The target was a tail assembly chaperone from Caudoviricetes.

Target sequence: MTVKETLTTAKELLQTSGWAKGDLIKDDGCLCALGAVGLATGHEAAIRGDDYDIFDEDPKASAAVKALVDQIPEKTLKKLWLDTSNPDYSFIHEFNDAPDTSEEDVLALFDKAIQAQGE

Starting minibinder: SALEEAEEAMRLMEEFDERGELPPSAREQLLWLYGRFLGALGNPNKAKHYHKTFMASVAFVAKKIEEARAQ

Computed backbone of the complex, before any changes:
């Protein structure tokens, strides 16, 4: 699967399963952005076990996460006190869970990342 | 322990705050992250991740404070 295909699948999972804060996946099936990427890359067991290591260990999950991180506005990164000299998957978790972040903001992040992959 | 490290980090940030060196937005963010870590103590995997995230933010804020001192 390409990064674009992974991101597209993850966005669809968020829209169909529901969006969440605070967990990769909730008992009712709602997903955060990282949880959706984890499912899209075939890591359901890890996601249900709160295992974040797959985002460093699996090149497909890592590449999708990097594509999303690259689209987080600098203003948001500064507001959240995230060190842009050392980006990682946790930036997505912090963006998703930030009090001011809405589902619309998360879906827009996916859209920007998908668009950035080109055709 | 992860809890002891986080408690010590918060004491350090409180010392910066008492000296007027902790930006209010940094304080707000650190308190939010710390609360998330504490809330996750019953879930080892989440606590591990939130501890890492909290400690990374502490390190970044401390770095920015030290940079400001050097200027």
């Amino acid at each position: 699967m390409t990064v674009k295909e992974t991101l597209t699948t993850a966005k669809e999972l968020l829209q169909t399963s529901g969006w969440a804060k605070g967990d990769l996946i909730k008992d009712d099936g709602c997903l955060c952005a990282l949880g959706a990427v984890g499912l899209a890359t075939g890591h359901e067991a890890a996601i249900r076990g709160d295992d974040y290591d797959i985002f460093d260990e699996d090149p497909k999950a890592s590449a999708a996460v990097k594509a999303l991180v690259d689209q987080i506005p600098e203003k948001t990164l500064k507001k959240l006190w995230l060190d842009t000299s050392n980006p990682d998957y946790s930036f997505i978790h912090e963006f998703n869970d930030a009090p001011d972040t809405s589902e619309e903001d998360v879906l827009a992040l996916f859209d920007k990342a998908i668009q950035a992959q080109g055709e | 322990s992860a809890l002891e490290e986080a408690e010590e980090a918060m004491r350090l940030m409180e010392e910066f705050d008492e000296r007027g060196e902790l930006p209010p937005s940094a304080r707000e963010q650190l308190l939010w992250l710390y609360g998330r870590f504490l809330g996750a103590l019953g879930n080892p995997n989440k606590a591990k991740h939130y501890h890492k995230t909290f400690m990374a933010s502490v390190a970044f804020v401390a770095k920015k404070i030290e940079e400001a001192r050097a200027q």

All structures and effects described here came from computed predictions of the interface, not from measurement.

## Variant 1: Asp17 and Gly39

The first variant swapped binder Asp17 to Lys in helix 1 and Gly39 to Ala in helix 2, neither of which had lasting contact with the target. The calculation was indifferent, and the starting design remained the incumbent. Both new side chains also stayed clear of the target, probably explaining the tolerance.

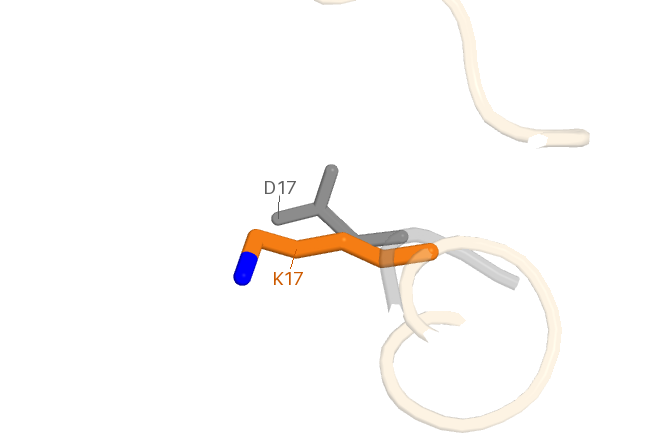
Binder Asp17 to Lys, with the old side chain gray and the new orange; target residues, blue in close-ups, were too distant to draw. The close-ups each come from a single predicted structure, whose polar contacts are dashed; the discussion ignores those that don't recur across predictions.

## Variant 2: Ser25, Gln29 and Thr53

The swaps were Ser25 to Tyr and Gln29 to Tyr in helix 2, and Thr53 to Asn in helix 3. Ser25 had hydrogen-bonded to target Trp81, Gln29 had lain against target Leu80 and Trp81 while bonding to the Leu80 backbone, and Thr53 had rested on target Glu94.

A large loss was predicted. Tyr25 leaned on target Lys79, Tyr29 kept the glutamine's contacts and added a hydrogen bond to Glu94, and Asn53 only grazed the surface. Looser packing at 53 or the bulk of two tyrosines may have outweighed the added bond.

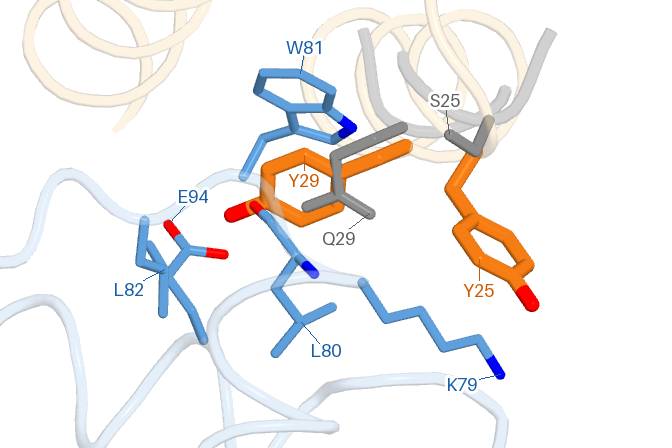
Binder Gln29 to Tyr and Ser25 to Tyr beside target Lys79, Leu80, Trp81 and Glu94.

## Variant 3: Arg36 and Phe60

Arg36 to Lys altered a helix 2 residue that formed salt bridges with target Glu94 and Asp97. Phe60 to Val removed a helix 3 ring covering target Trp81, Leu82 and Asp83. The calculation disfavored the pair. Lys36 made neither bridge and Val60 no longer reached Leu82, suggesting that reach mattered even with charge and hydrophobicity conserved.

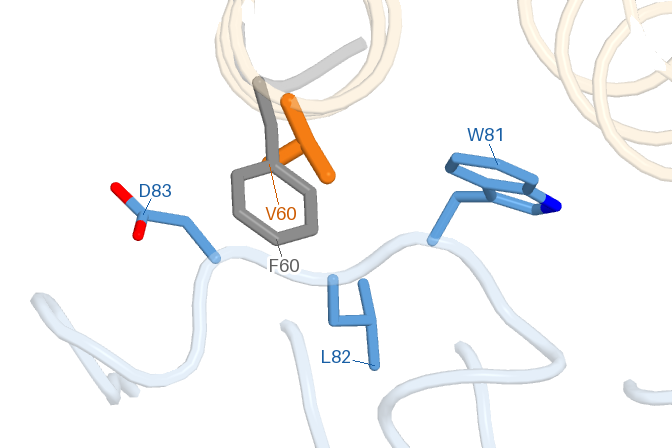
Binder Phe60 to Val against target Trp81, Leu82 and Asp83.

## Variant 4: Lys52, Ser57 and Phe60

Helix 3 took Lys52 to Phe, Ser57 to Thr and Phe60 to Arg. Lys52 had paired with target Asp88, while Ser57 brushed the target's Trp81 loop and Phe60 covered it. The result was computed to be strongly unfavorable. Phe52 met Asp88 without a complementary charge, Thr57 remained peripheral, and Arg60 traded packing on Trp81 for a bond to its backbone. Losing either the salt bridge or the aromatic packing could have been costly.

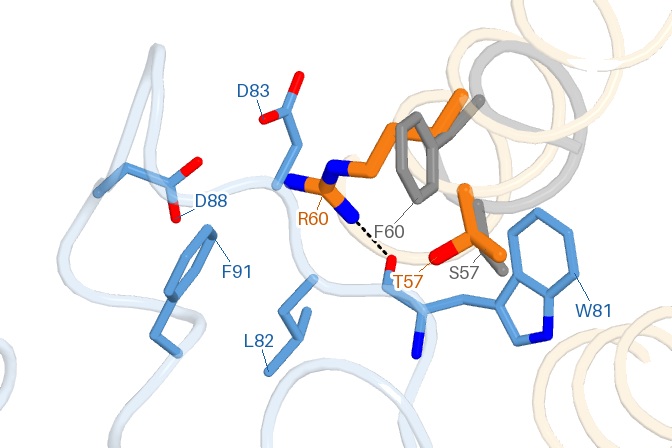
Binder Phe60 to Arg and Ser57 to Thr near target Trp81, Leu82 and Asp83.

## Variant 5: Arg19, Trp32 and Leu41

Arg19 to Ala in helix 1 accompanied Trp32 to Tyr and Leu41 to Ile in helix 2. Only Trp32 had consistently touched the target, at Pro99. This brought a predicted gain, and all three swaps entered the incumbent.

Tyr32 skimmed target Glu94 and Asp97, while Ala19 and Ile41 stayed off the interface. Binder Gln29 moved its hydrogen bond from target Leu80 to Glu94, and binder Arg36 left target Asp97 and bonded to the Gly22 backbone. The smaller ring may have let its neighbors resettle, though no swap was isolated.

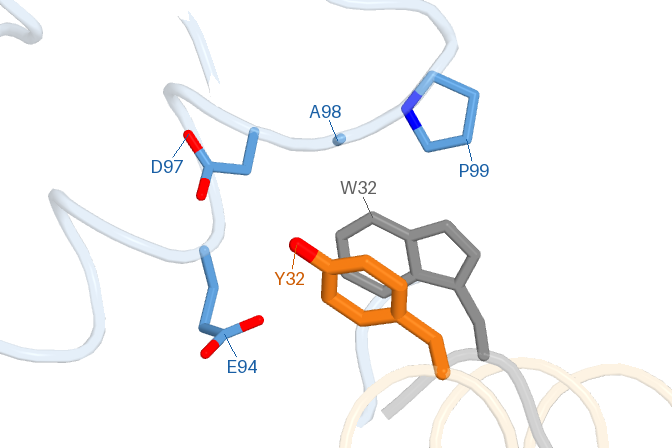
Binder Trp32 to Tyr beside target Glu94, Asp97 and Pro99.

## Variant 6: Lys52 and Val61

Lys52 to Arg and Val61 to Ile changed helix 3 residues that, in this incumbent, bridged to target Asp56 and rested on target Trp81, respectively. The swaps were predicted to be tolerated, without benefit, and were not kept. Arg52 reached target Asp56, Asp88 and Tyr89, and Ile61 stayed on Trp81. An extra surface salt bridge may have been worth little in competition with water.

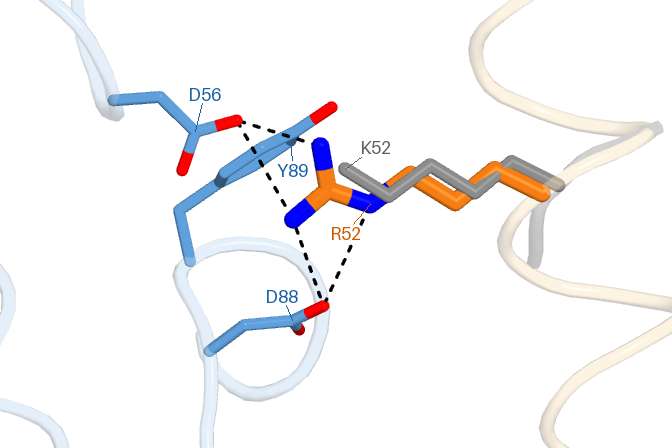
Binder Lys52 to Arg among target Asp56, Asp88 and Tyr89.

## Variant 7: Tyr32, Ala47 and Phe60

Next came Tyr32 to Phe, Ala47 to Glu and Phe60 to Asn. Tyr32 had been marginal, Ala47 in helix 3 had no target partner, and Phe60 lay across the target's Trp81 loop. The calculation heavily disfavored this set. Phe32 stayed marginal and Glu47 found no partner. Asn60 bonded to the Trp81 backbone but packed only against target Asp83, so lost hydrophobic cover was a plausible cause.

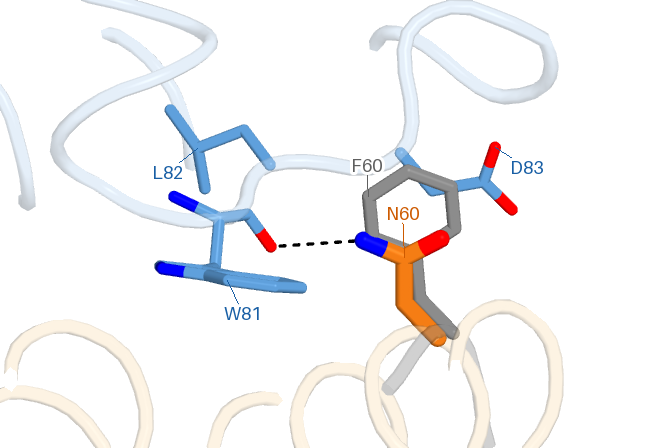
Binder Phe60 to Asn with target Trp81, Leu82 and Asp83.

## Variant 8: Arg36, His49 and Phe60

This variant combined Arg36 to Leu, His49 to Arg and Phe60 to Leu. Arg36 had bonded to the target's Gly22 backbone, His49 in helix 3 had nestled among target Tyr52, Tyr89 and His93, and Phe60 had covered its usual loop. The predicted loss was large. Leu36 disengaged, and Arg49 bonded to His93 but lost Tyr89. Leu60 kept all three loop contacts, which hinted at the other swaps without clearing it.

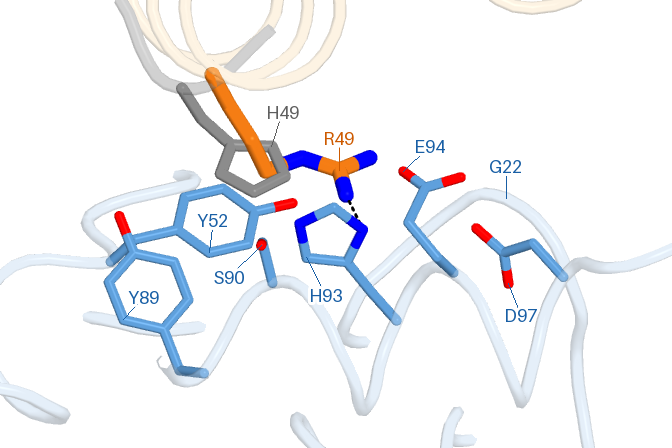
Binder His49 to Arg near target Tyr52, Tyr89 and His93.

## Variant 9: Ser25

Ser25 to Leu, made alone, removed the hydroxyl bonded to target Trp81. The prediction hardly moved, and the incumbent stood. Leu25 settled against target Lys79, so either the hydrogen bond contributed little or the new packing made up for it.

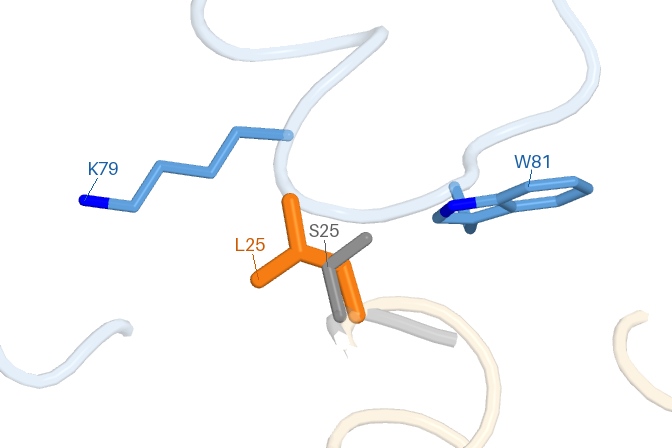
Binder Ser25 to Leu beside target Lys79 and Trp81.

## Variant 10: Arg36, Thr53 and Lys64

Arg36 to Ser, Thr53 to Tyr and, late in helix 3, Lys64 to Val replaced residues touching target Gly22, Glu94 and Trp81, respectively. Together they were predicted to be damaging. Tyr53 engaged target Tyr89 and Ser90, and Val64 retained Trp81, but Ser36 reached nothing and binder Tyr50 lost its bond to target His93. The new tyrosine contacts apparently could not offset those losses.

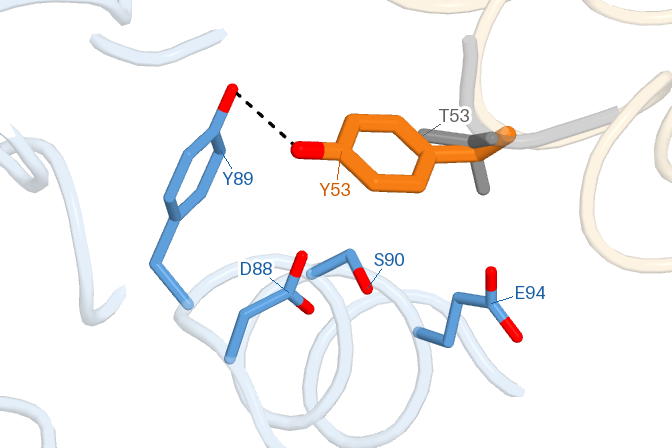
Binder Thr53 to Tyr with target Tyr89, Ser90 and Glu94.

## Variant 11: Leu33 and Gly39

Helix 2 received Leu33 to Met and Gly39 to Ala. Leu33 had just grazed target Glu94, and Gly39 had no partner. The calculation favored the pair, which joined the incumbent.

Neither residue gained contacts, but binder Arg36 switched from target Gly22 to a Glu94 salt bridge. Binder Gln29 returned from Glu94 to target Trp81, and binder His49 bonded to target His93. Alanine may have steadied the helix, although it had brought no gain in variant 1, so the cause remained uncertain.

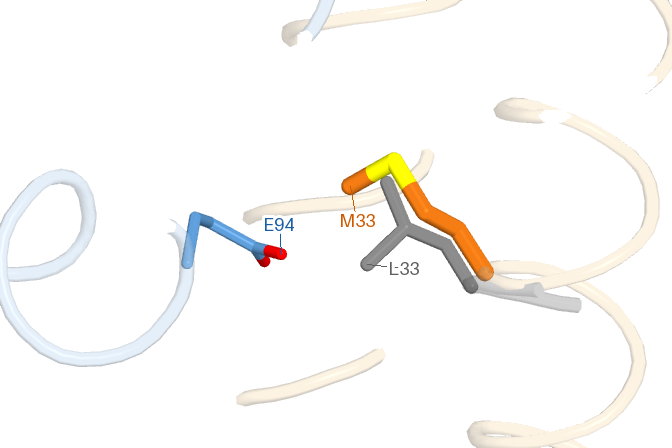
Binder Leu33 to Met next to target Glu94.

## Variant 12: Met33

The single swap Met33 to Arg replaced a side chain at the fringe of target Glu94. It was computed to be favorable and was carried forward. Arg33 lay along Glu94, formed a salt bridge with it and hydrogen-bonded to the target's Leu80 backbone. Its length and several donor groups probably suited a site offering both a carboxylate and a carbonyl.

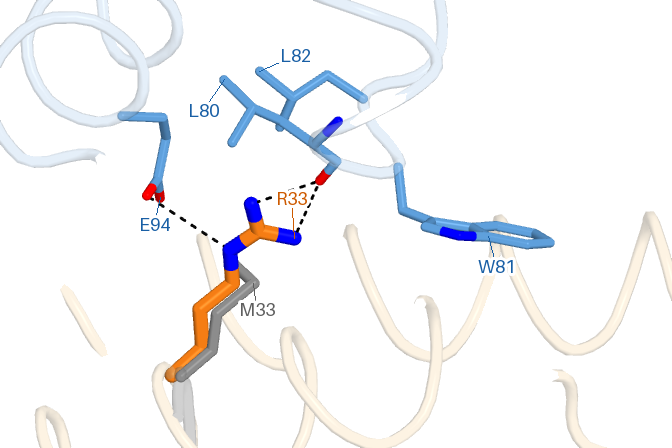
Binder Met33 to Arg with target Leu80, Trp81 and Glu94.

## Variant 13: Tyr32, Arg33 and Arg36

The swaps here were Tyr32 to Val, Arg33 to Ala and Arg36 to Glu. Tyr32 had skimmed target Glu94 and Asp97, and both arginines had bridged to Glu94. A steep predicted loss followed. Val32 and Ala33 fell out of contact, while Glu36 bonded to target His93 but sat close to both acids. Replacing attraction with repulsion was the likely problem.

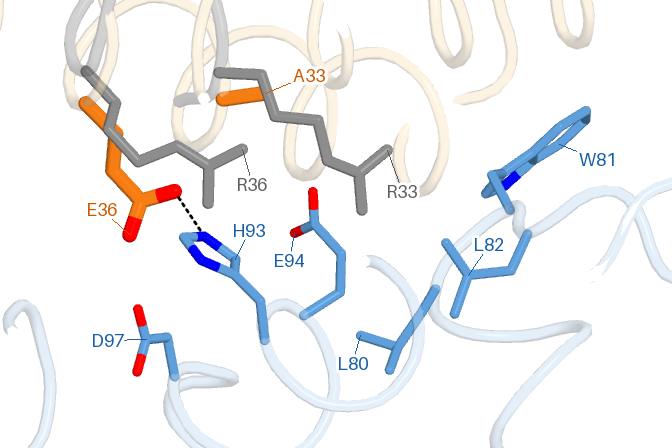
Binder Arg36 to Glu and Arg33 to Ala near target Leu80, His93, Glu94 and Asp97.

## Variant 14: Ala26 and Tyr32

Ala26 to Lys enlarged a helix 2 residue tucked against target Trp81, and Tyr32 to Arg changed one lightly touching target Glu94 and Asp97. This was predicted to be severely damaging. Arg32 lay on target Pro99 without bridging either acid. Lys26 still met Trp81, but binder Pro23, Ser25 and Gln29 all lost it, as though the longer chain had pried the cluster apart.

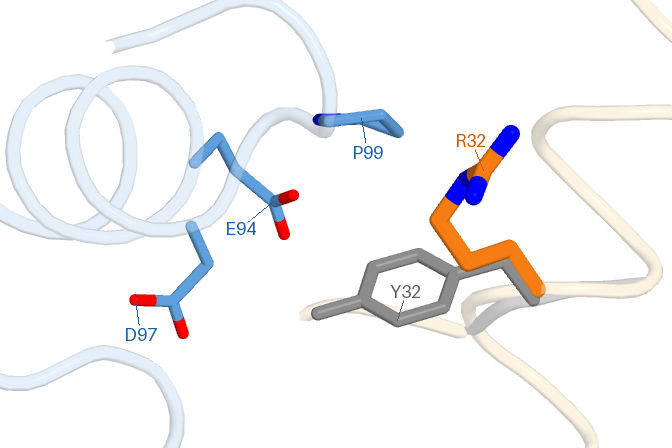
Binder Tyr32 to Arg beside target Glu94, Asp97 and Pro99.

## Variant 15: Arg33 and Lys52

Arg33 to Pro was paired with Lys52 to Thr. Arg33 had linked target Leu80 and Glu94, whereas Lys52 by now only brushed target Asp56 and Tyr89. The calculation strongly disfavored the variant. Neither replacement held on to the target, and proline, lacking a backbone amide hydrogen, may also have distorted helix 2.

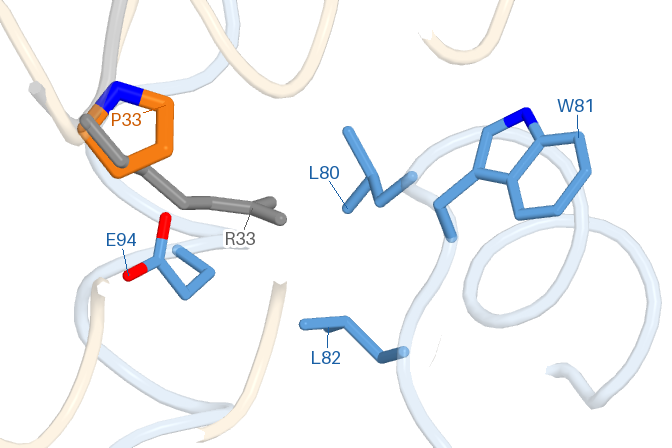
Binder Arg33 to Pro with target Leu80, Trp81 and Glu94.

## Variant 16: Asn43 and Lys46

Asn43 to Gln, in the loop before helix 3, came with Lys46 to Tyr in that helix. Asn43 had hydrogen-bonded to target Asp50, while Lys46 lay against Asp50 and bridged to target Asp23. The pair was computed to be unfavorable. Gln43 lost contact, and Tyr46 bonded to both aspartates and touched target Tyr52. A neutral hydroxyl was perhaps a poor substitute for a charge between two acids.

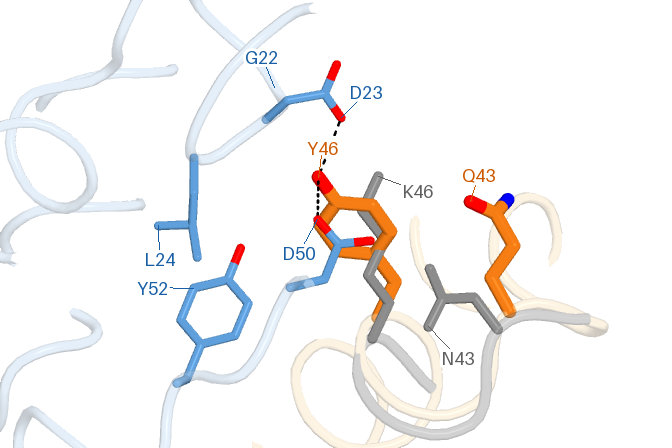
Binder Lys46 to Tyr and Asn43 to Gln near target Asp23, Asp50 and Tyr52.

## Variant 17: Arg36

Arg36 to Ala trimmed one of the two side chains bridging to target Glu94. The outcome was a predicted loss. Ala36 could not reach the target, and binder Tyr50 replaced binder His49 in packing against target His93. Arg36 therefore seemed to contribute even with Arg33 present.

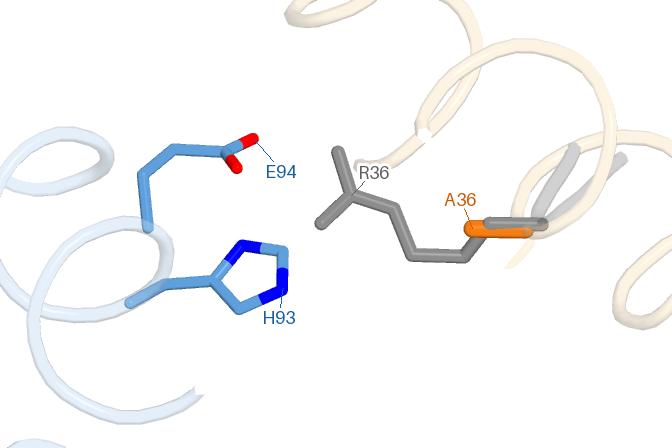
Binder Arg36 to Ala beside target His93 and Glu94.

## The final design

Variant 12 was the best overall, with a large predicted gain over the start. It carried Arg19 to Ala, Trp32 to Tyr, Leu33 to Arg (by way of Met), Gly39 to Ala and Leu41 to Ile.

Final sequence: SALEEAEEAMRLMEEFDEAGELPPSAREQLLYRYGRFLAAIGNPNKAKHYHKTFMASVAFVAKKIEEARAQ

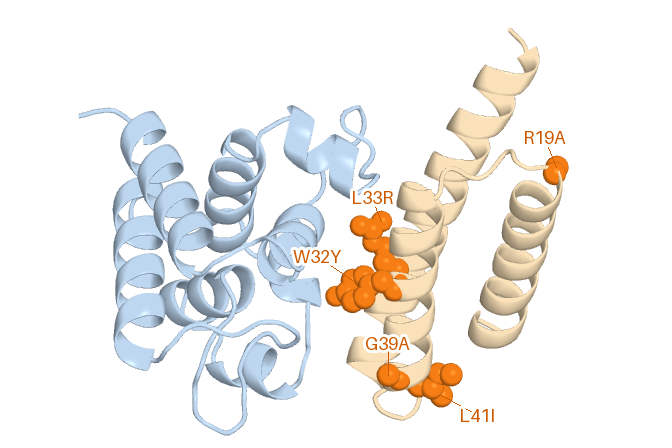
The final complex, with the target pale blue, the binder pale orange and side chains that differ from the start as orange spheres.

## What the predictions favored

The predictions favored arginines at binder positions 33 and 36, facing target Glu94, and each was supported by a single swap. Around target Trp81 they favored a close, largely nonpolar enclosure, including a small Ala26 and an aromatic Phe60 on the binder. Toward the other end of helix 3, they preferred binder Asn43 and a positive Lys46 at target Asp50 and Asp23, with binder His49 among the target's aromatic rings. These latter preferences rested on combined swaps and were less certain.

Binder positions 25, 52 and 61 tolerated Leu, Arg and Ile, respectively, without predicted benefit. The changes to avoid, by these calculations, were short or acidic replacements for the two arginines, proline within helix 2 and, more tentatively, bulk at 26, loss of charge at 46, and smaller or polar side chains at 60.